# Designing a minibinder against FlgG

The target is flagellar biosynthesis protein FlgG from Rhodospirillales.

Target sequence: MIQGFSISVSGLMAQSKRLAVSADNVANMRSRGVDPEGPAEQPGAYRPQRVVDVTAGGGGVRGEVRPIAPASVETYEPSSPDADAEGRVNRPNVNLAEELVTQIQAQRAYEANAAAIRTQDEVTESLLDIKS

Starting binder sequence: DIEELKVANEKLDILEKMLKDGDDTDVVARKVGTVLAKAARYANQQLIDYPAVDDEKAIEQFLKFQKKLAKLFKKGLKLLAKILEKEQ

This is the structural model for those sequences.
Amino acid sequence: MIQGFSISVSGLMAQSKRLAVSADNVANMRSRGVDPEGPAEQPGAYRPQRVVDVTAGGGGVRGEVRPIAPASVETYEPSSPDADAEGRVNRPNVNLAEELVTQIQAQRAYEANAAAIRTQDEVTESLLDIKS
Amino acid sequence: DIEELKVANEKLDILEKMLKDGDDTDVVARKVGTVLAKAARYANQQLIDYPAVDDEKAIEQFLKFQKKLAKLFKKGLKLLAKILEKEQ
């Protein structure tokens, strides 16, 4: 009972993190991108990330945050104040369609873990009712 | 906290109206991203703070909150899907 509940809760945590990281990428897809030839620290530049699922102790899953490589792509935006002499600017390497697929998968996994918790709770209630 | 979810739902309703009214799909998508990111971080914090409890009322409230979160996520993702269809 407790171990199965803990596994499902860890799944909720991993998938909510995956949703949050992907949604942040979408929120920032028009932010300033990293200059790949610039310094390591670039205030104001957005570095997109992704979450990968890894096995955690006790049979659960953990979401691990990893950078997306390359962090930026060059786009043609001659009217941008950040544009170079040829009208090019770095934008975060974020694709809306890919992020949507990621979020759909995470949302479905989130629901599966929530459903597992409901089933575990219903079984526990049935056992307690028998004792009364 | 259910109040946080009500605010997020209201924001998604506003964003859906903006999309229907022909607002810039790129702007709407980024705003949906912000709402979902905040909701997901809030969900993660609730799970970190969640104690292991034997209280059936606390478990019931937790499951009710999780169900409302799932509905919120579905709503936001449907908006993103509509944006992708319009950009085709």

All structures here are computer models, and all effects on binding are predicted from them, not measured.

## Nonpolar contacts on binder helices 2 and 3

Problem 1. With the starting binder as the baseline, is L63->I expected to increase affinity for the target?

Solution. No; a decrease is expected. L63, on helix 3, rests against target I117 and R118. The variant docks differently, with I63 beside target A27 and R30. The contacts do not explain why so modest a substitution moves the binder, and it is not kept.

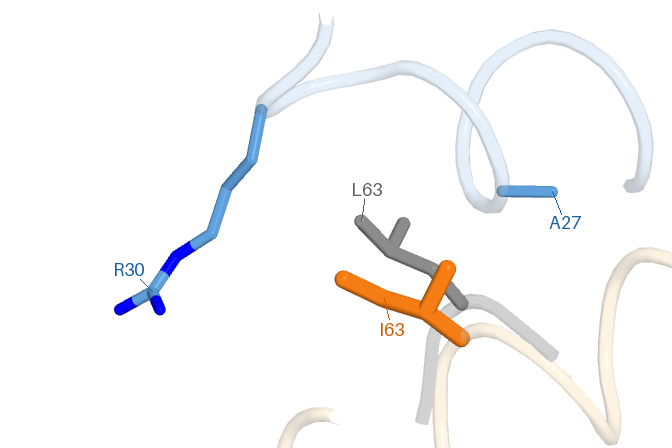
L63->I near target A27 and R30, with the old binder overlaid on the new pose (old side chain gray, new one orange, target residues blue). Each close-up shows one of several predicted models, with close polar atoms joined by dashes; the text follows the consensus of the predictions, so the two can differ.

Problem 2. Can A40->M be regarded as beneficial for engaging the target?

Solution. No, it is predicted to be detrimental. A40, on helix 2, fits against target L19 and A20, whereas M40 meets target L19, Q107 and Y110 in an altered pose. The original arrangement may have room for only a small side chain here. A40 stays.

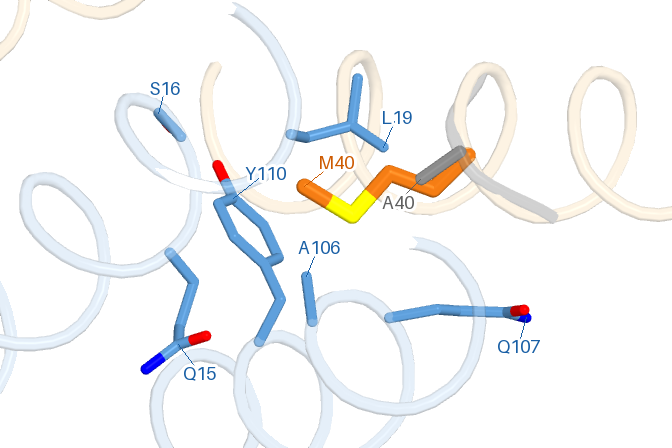
A40->M near target L19, Q107 and Y110, with the old binder overlaid on the new pose.

## Around target R30, Y110 and E125

Problem 3. What is the predicted binding consequence of R30->M + Q66->I?

Solution. Improvement. Binder R30, on helix 2, holds a positive charge near the target's own R30. Methionine keeps the contacts with target A27, M29 and R30 without that repulsion. On helix 3, I66 trades glutamine's hydrogen bond to target Y110 for nonpolar contact with target L12, Y110 and A114. Either substitution could account for the gain, and both enter the baseline.

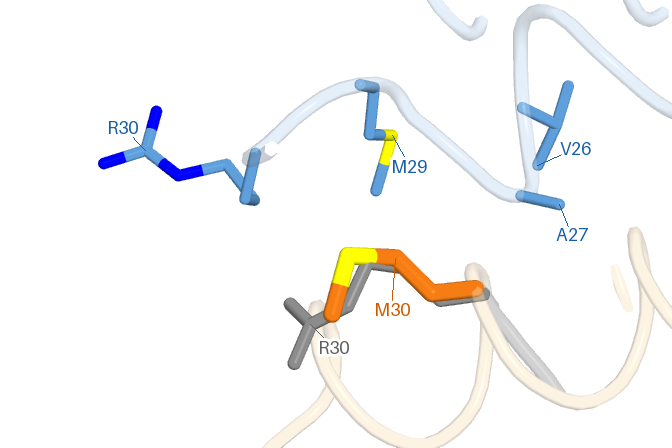
Binder R30->M beside target V26, A27, M29 and R30.

Problem 4. Briefly, what is the expected effect of E56->K on binding?

Solution. It is expected to enhance binding greatly. E56, on helix 3, lies near target E125, so two negative charges face each other. Lysine forms a salt bridge with that same glutamate. As the only substitution, it earns the credit, most likely by turning repulsion into attraction. K56 joins the baseline.

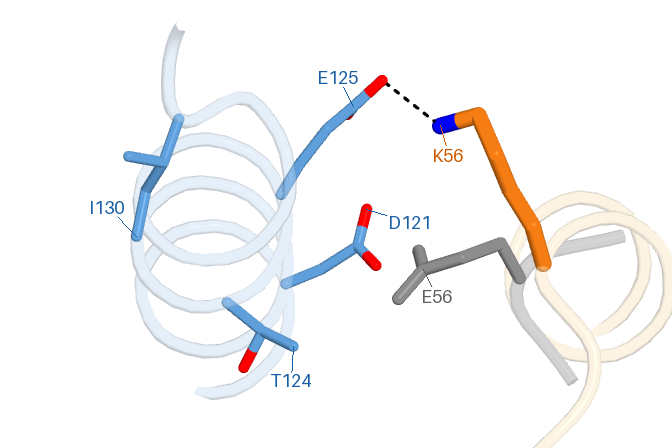
E56->K beside target D121, T124 and E125.

## Along the binder's two contact helices

Problem 5. Is T34->S + N44->Q + F62->A + I66->Y expected to increase affinity?

Solution. No; little change is expected. On helix 2, position 34 stays marginal, while the longer Q44 reaches target M13, S16 and K17. On helix 3, A62 gives up phenylalanine's contacts with target F5, V9 and L12, and Y66 keeps target Y110 but loses L12 and A114. Gains may offset losses, or each may be small. The baseline stands.

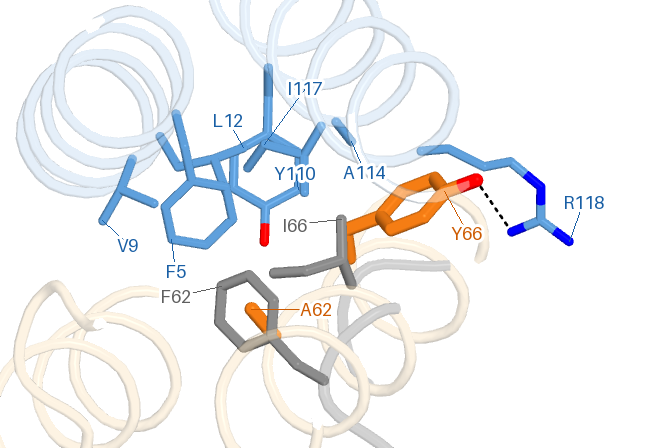
I66->Y and F62->A near target F5, V9, L12, Y110 and A114.

Problem 6. Can A29->E + N44->K + L63->A + F73->L be considered beneficial for binding?

Solution. No, it is predicted to be highly detrimental. E29, on helix 2, gains a salt bridge to target R30, but K44 brings a positive charge close to target K17. A63 loses target R118 and only grazes I117, while L73, on helix 3, keeps target L19 and exchanges Y110 for Q107. Repulsion and lost packing are plausible causes, though this step cannot separate them. Nothing is kept.

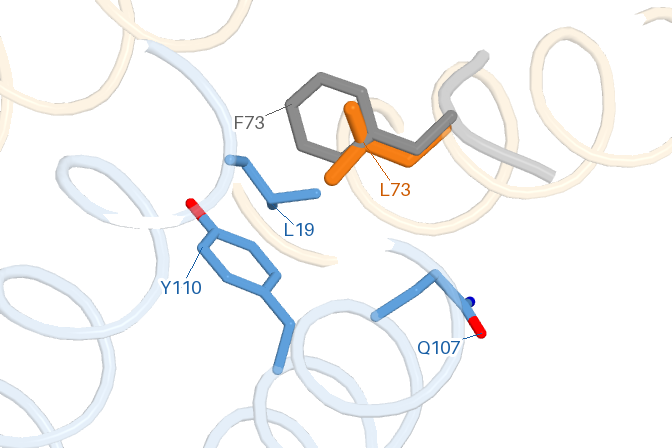
F73->L beside target L19, Q107 and Y110.

Problem 7. In a word or two, describe the predicted binding consequence of D26->A.

Solution. Steep decline. D26, on helix 2, lies against M29 and R30 in a target loop, whereas alanine merely brushes M29. Aspartate probably supplies both reach and a complementary charge, since it forms a salt bridge with target R30 in the starting model. D26 stays.

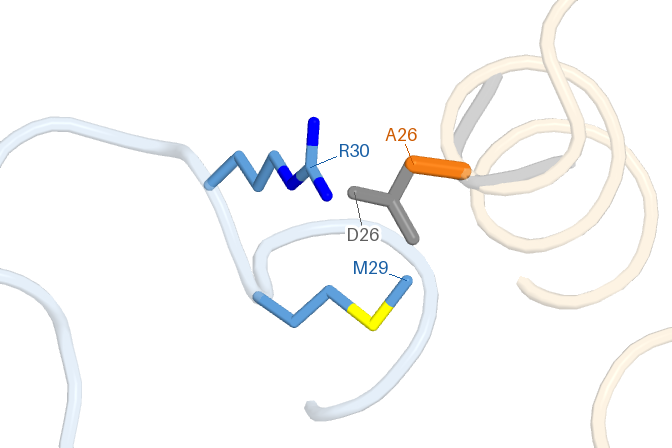
D26->A beside target M29 and R30.

Problem 8. In short, what effect is L77->I expected to have on binding?

Solution. Essentially none is expected. L77, on helix 3, sits among target L100, Q103, I104 and Q107. Isoleucine retains all but L100, which also slips away from binder L80. A similarly sized nonpolar side chain seems to serve about as well. The baseline keeps leucine.

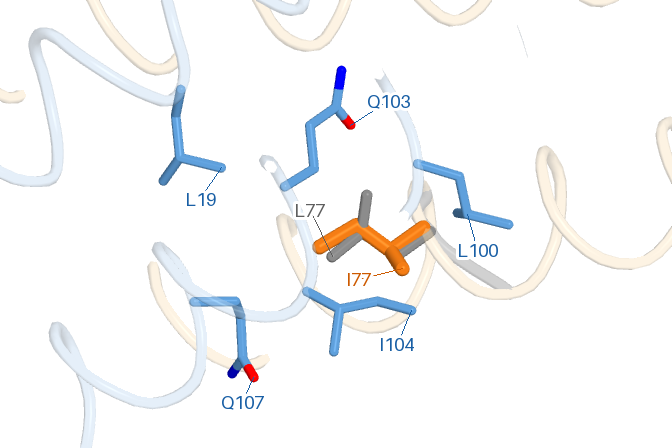
L77->I near target L100, Q103, I104 and Q107.

Problem 9. Is M30->F + R41->N + F73->L + L84->Y expected to raise affinity?

Solution. No; a large decrease is expected. In the baseline, M30 contacts target A27, M29 and R30, and R41, also on helix 2, forms a salt bridge with target D24. On helix 3, F73 meets target L19 and Y110, and L84 meets target L96, A97 and L100. The variant cannot be placed reliably, so its contacts are unknown. Losing the salt bridge or crowding in larger rings could contribute. The set is dropped.

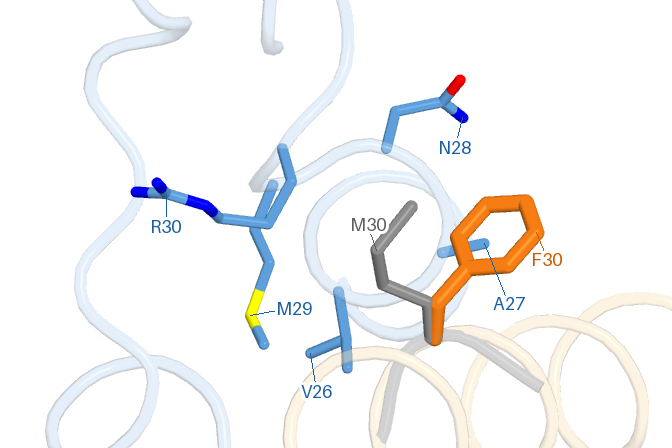
M30->F near target A27, M29 and R30, with the variant overlaid on the baseline pose.

## The target's acidic patch and N-terminal stretch

Problem 10. Can E60->K be regarded as beneficial for engaging the target?

Solution. No, it is predicted to be inconsequential. E60, on helix 3, has no consistent partner, and K60 only just reaches target E125. Comparison with step 4 suggests that a charge reversal helps only when the side chain is well placed to meet the acidic patch. E60 stays.

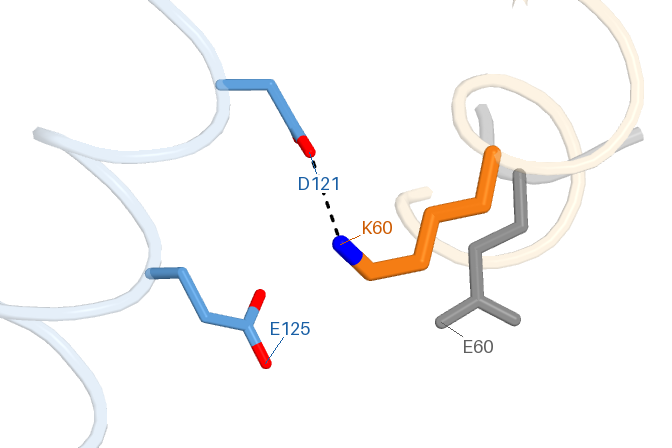
E60->K with target D121 and E125.

Problem 11. Sum up the predicted binding consequence of D26->Y + A40->E + N44->Y + V53->D or two.

Solution. Sharp decline. No trustworthy pose emerges, leaving only the old contacts as clues. D26 lies against target M29 and R30, and A40 against target L19 and A20. N44 skims target M13 and S16, and the loop residue V53 skims target M1 and F5. Steps 2 and 7 make positions 40 and 26 reasonable suspects, but neither is isolated here. The baseline is unchanged.

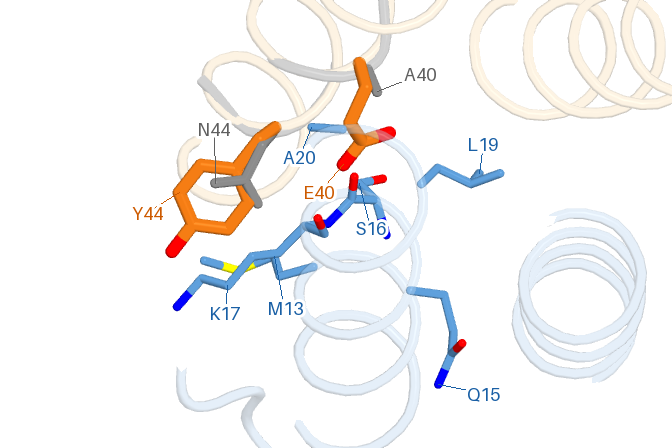
A40->E and N44->Y near target M13, S16, L19 and A20, with the variant overlaid on the baseline pose.

Problem 12. Briefly, how is F62->M expected to affect binding?

Solution. It is expected to have no appreciable effect. Methionine keeps target F5 and V9 and exchanges L12 for I117. Elsewhere, binder K56 gains a salt bridge to target D121, while binder I66 loses target A114. The aromatic ring appears dispensable, but the substitution is not adopted at this step.

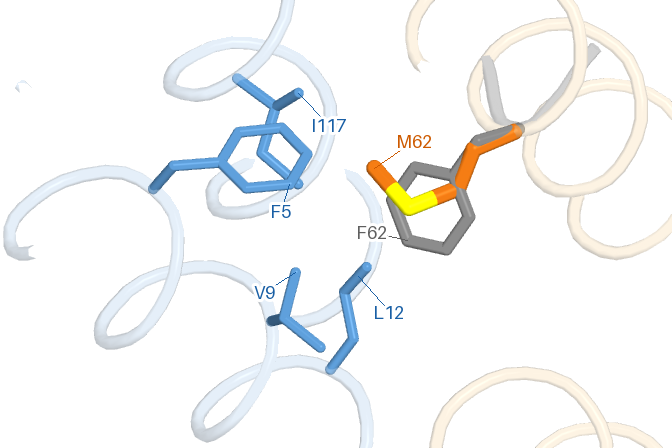
F62->M near target F5, V9, L12 and I117.

Problem 13. Is N44->I + L47->T + F62->M + A70->L expected to increase affinity?

Solution. Yes, an increase is expected. I44 settles against target M13, S16 and K17, where asparagine makes only glancing contact. On helix 3, A70 meets only target Y110, whereas L70 spans Q107, Y110 and E111. Meanwhile T47, on helix 2, keeps target M13 but loses L12, and M62 touches the target only lightly.

Since F62->M alone changes little, fuller packing at 44 and 70 is a plausible, unproven explanation. All four substitutions enter the baseline.

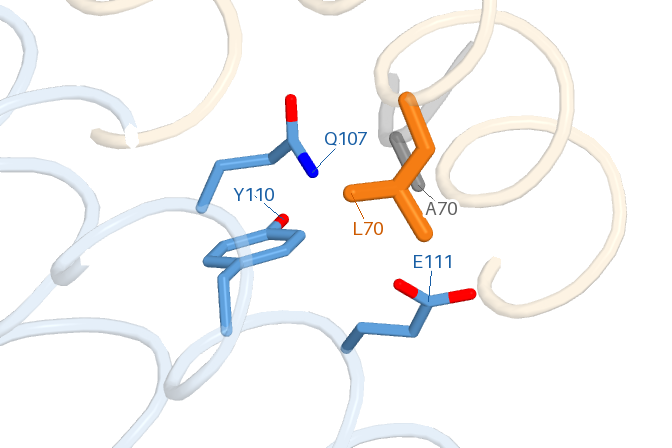
A70->L beside target Q107, Y110 and E111.

## Binder helix 3 and its surroundings

Problem 14. Can I14->K + I48->E + L63->I + L80->T be considered beneficial for binding?

Solution. No, it is predicted to make little difference. Position 14, on helix 1, has no stable target contact either way, and E48, on helix 2, still meets target M13. On helix 3, I63 keeps target R118 but loses I117, while T80 rests on target L96 and L100, which leucine only grazes. These small exchanges are not carried forward.

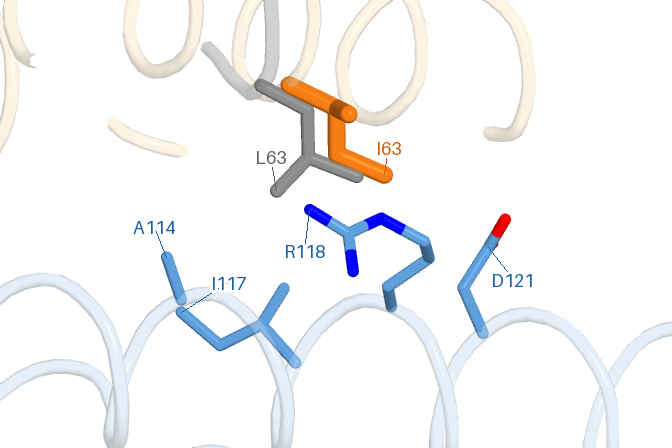
L63->I near target A114, I117, R118 and D121.

Problem 15. What is the predicted binding consequence of L63->I + E87->Q?

Solution. None. I63 again retains target R118 without I117, and position 87, at the end of helix 3, skims target L96 either way. The decline of step 1 does not recur, so the cost of L63->I appears to depend on the surrounding sequence. The baseline stands.

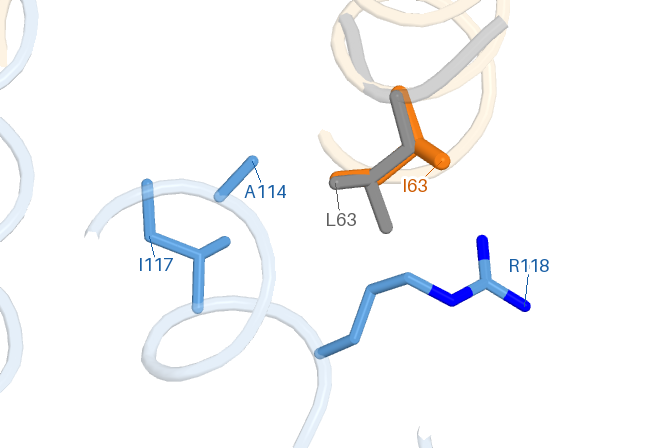
L63->I beside target A114, I117 and R118.

Problem 16. In short, what is the expected effect of K56->E + F73->Y + K74->L + A81->E on binding?

Solution. It is expected to diminish binding. K56 forms salt bridges with target D121 and E125 and a hydrogen bond to the D121 backbone; E56 instead confronts both with a like charge. L74 keeps target Q107 but loses the salt bridge to E111. Y73 keeps target L19 and adds Q107, and position 81 remains marginal. Step 4 points to the reversal at 56 as a likely cause, though the loss at 74 may contribute. The set is not kept.

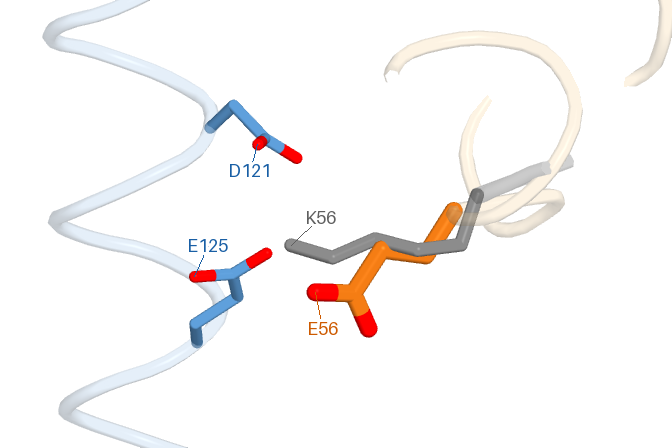
K56->E beside target D121 and E125.

## The whole interface

The best design is the baseline from step 13, carrying R30->M + N44->I + L47->T + E56->K + F62->M + Q66->I + A70->L. Its interface is modelled with confidence, and it is predicted to bind far better than the starting binder.

Final sequence: DIEELKVANEKLDILEKMLKDGDDTDVVAMKVGTVLAKAARYAIQQTIDYPAVDDKKAIEQMLKFIKKLLKLFKKGLKLLAKILEKEQ

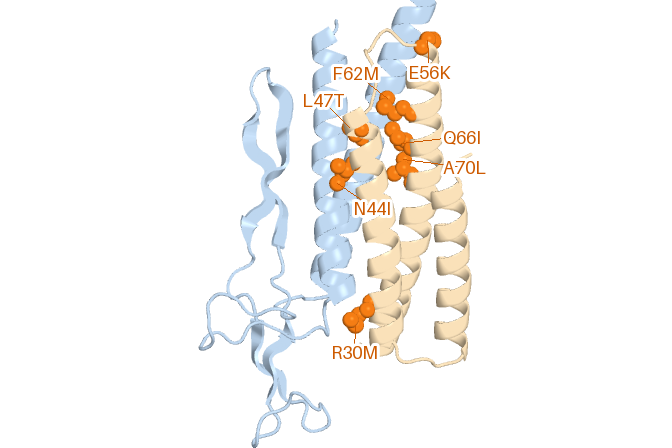
The final complex, with the target pale blue, the binder pale orange and side chains that differ from the start as orange spheres.

The predictions favor two binder helices with a largely nonpolar face and well-placed complementary charges. The clearest evidence supports lysine at 56, facing target D121 and E125, and aspartate at 26, beside target R30. Binder R41 and K74 pair with target D24 and E111, although neither is tested alone.

For packing, the predictions favor a small residue at 40 and, on the evidence of combined substitutions, methionine at 30, isoleucine at 44 and 66, and leucine at 70. Binder L63, F73, L77 and L84 extend this nonpolar face. Position 62 tolerates methionine, and 77 tolerates isoleucine.

They disfavor an acid at 56, trimming D26 to alanine and adding bulk at 40. More tentatively, they also argue against positive charges at binder positions 30 and 44, next to target R30 and K17.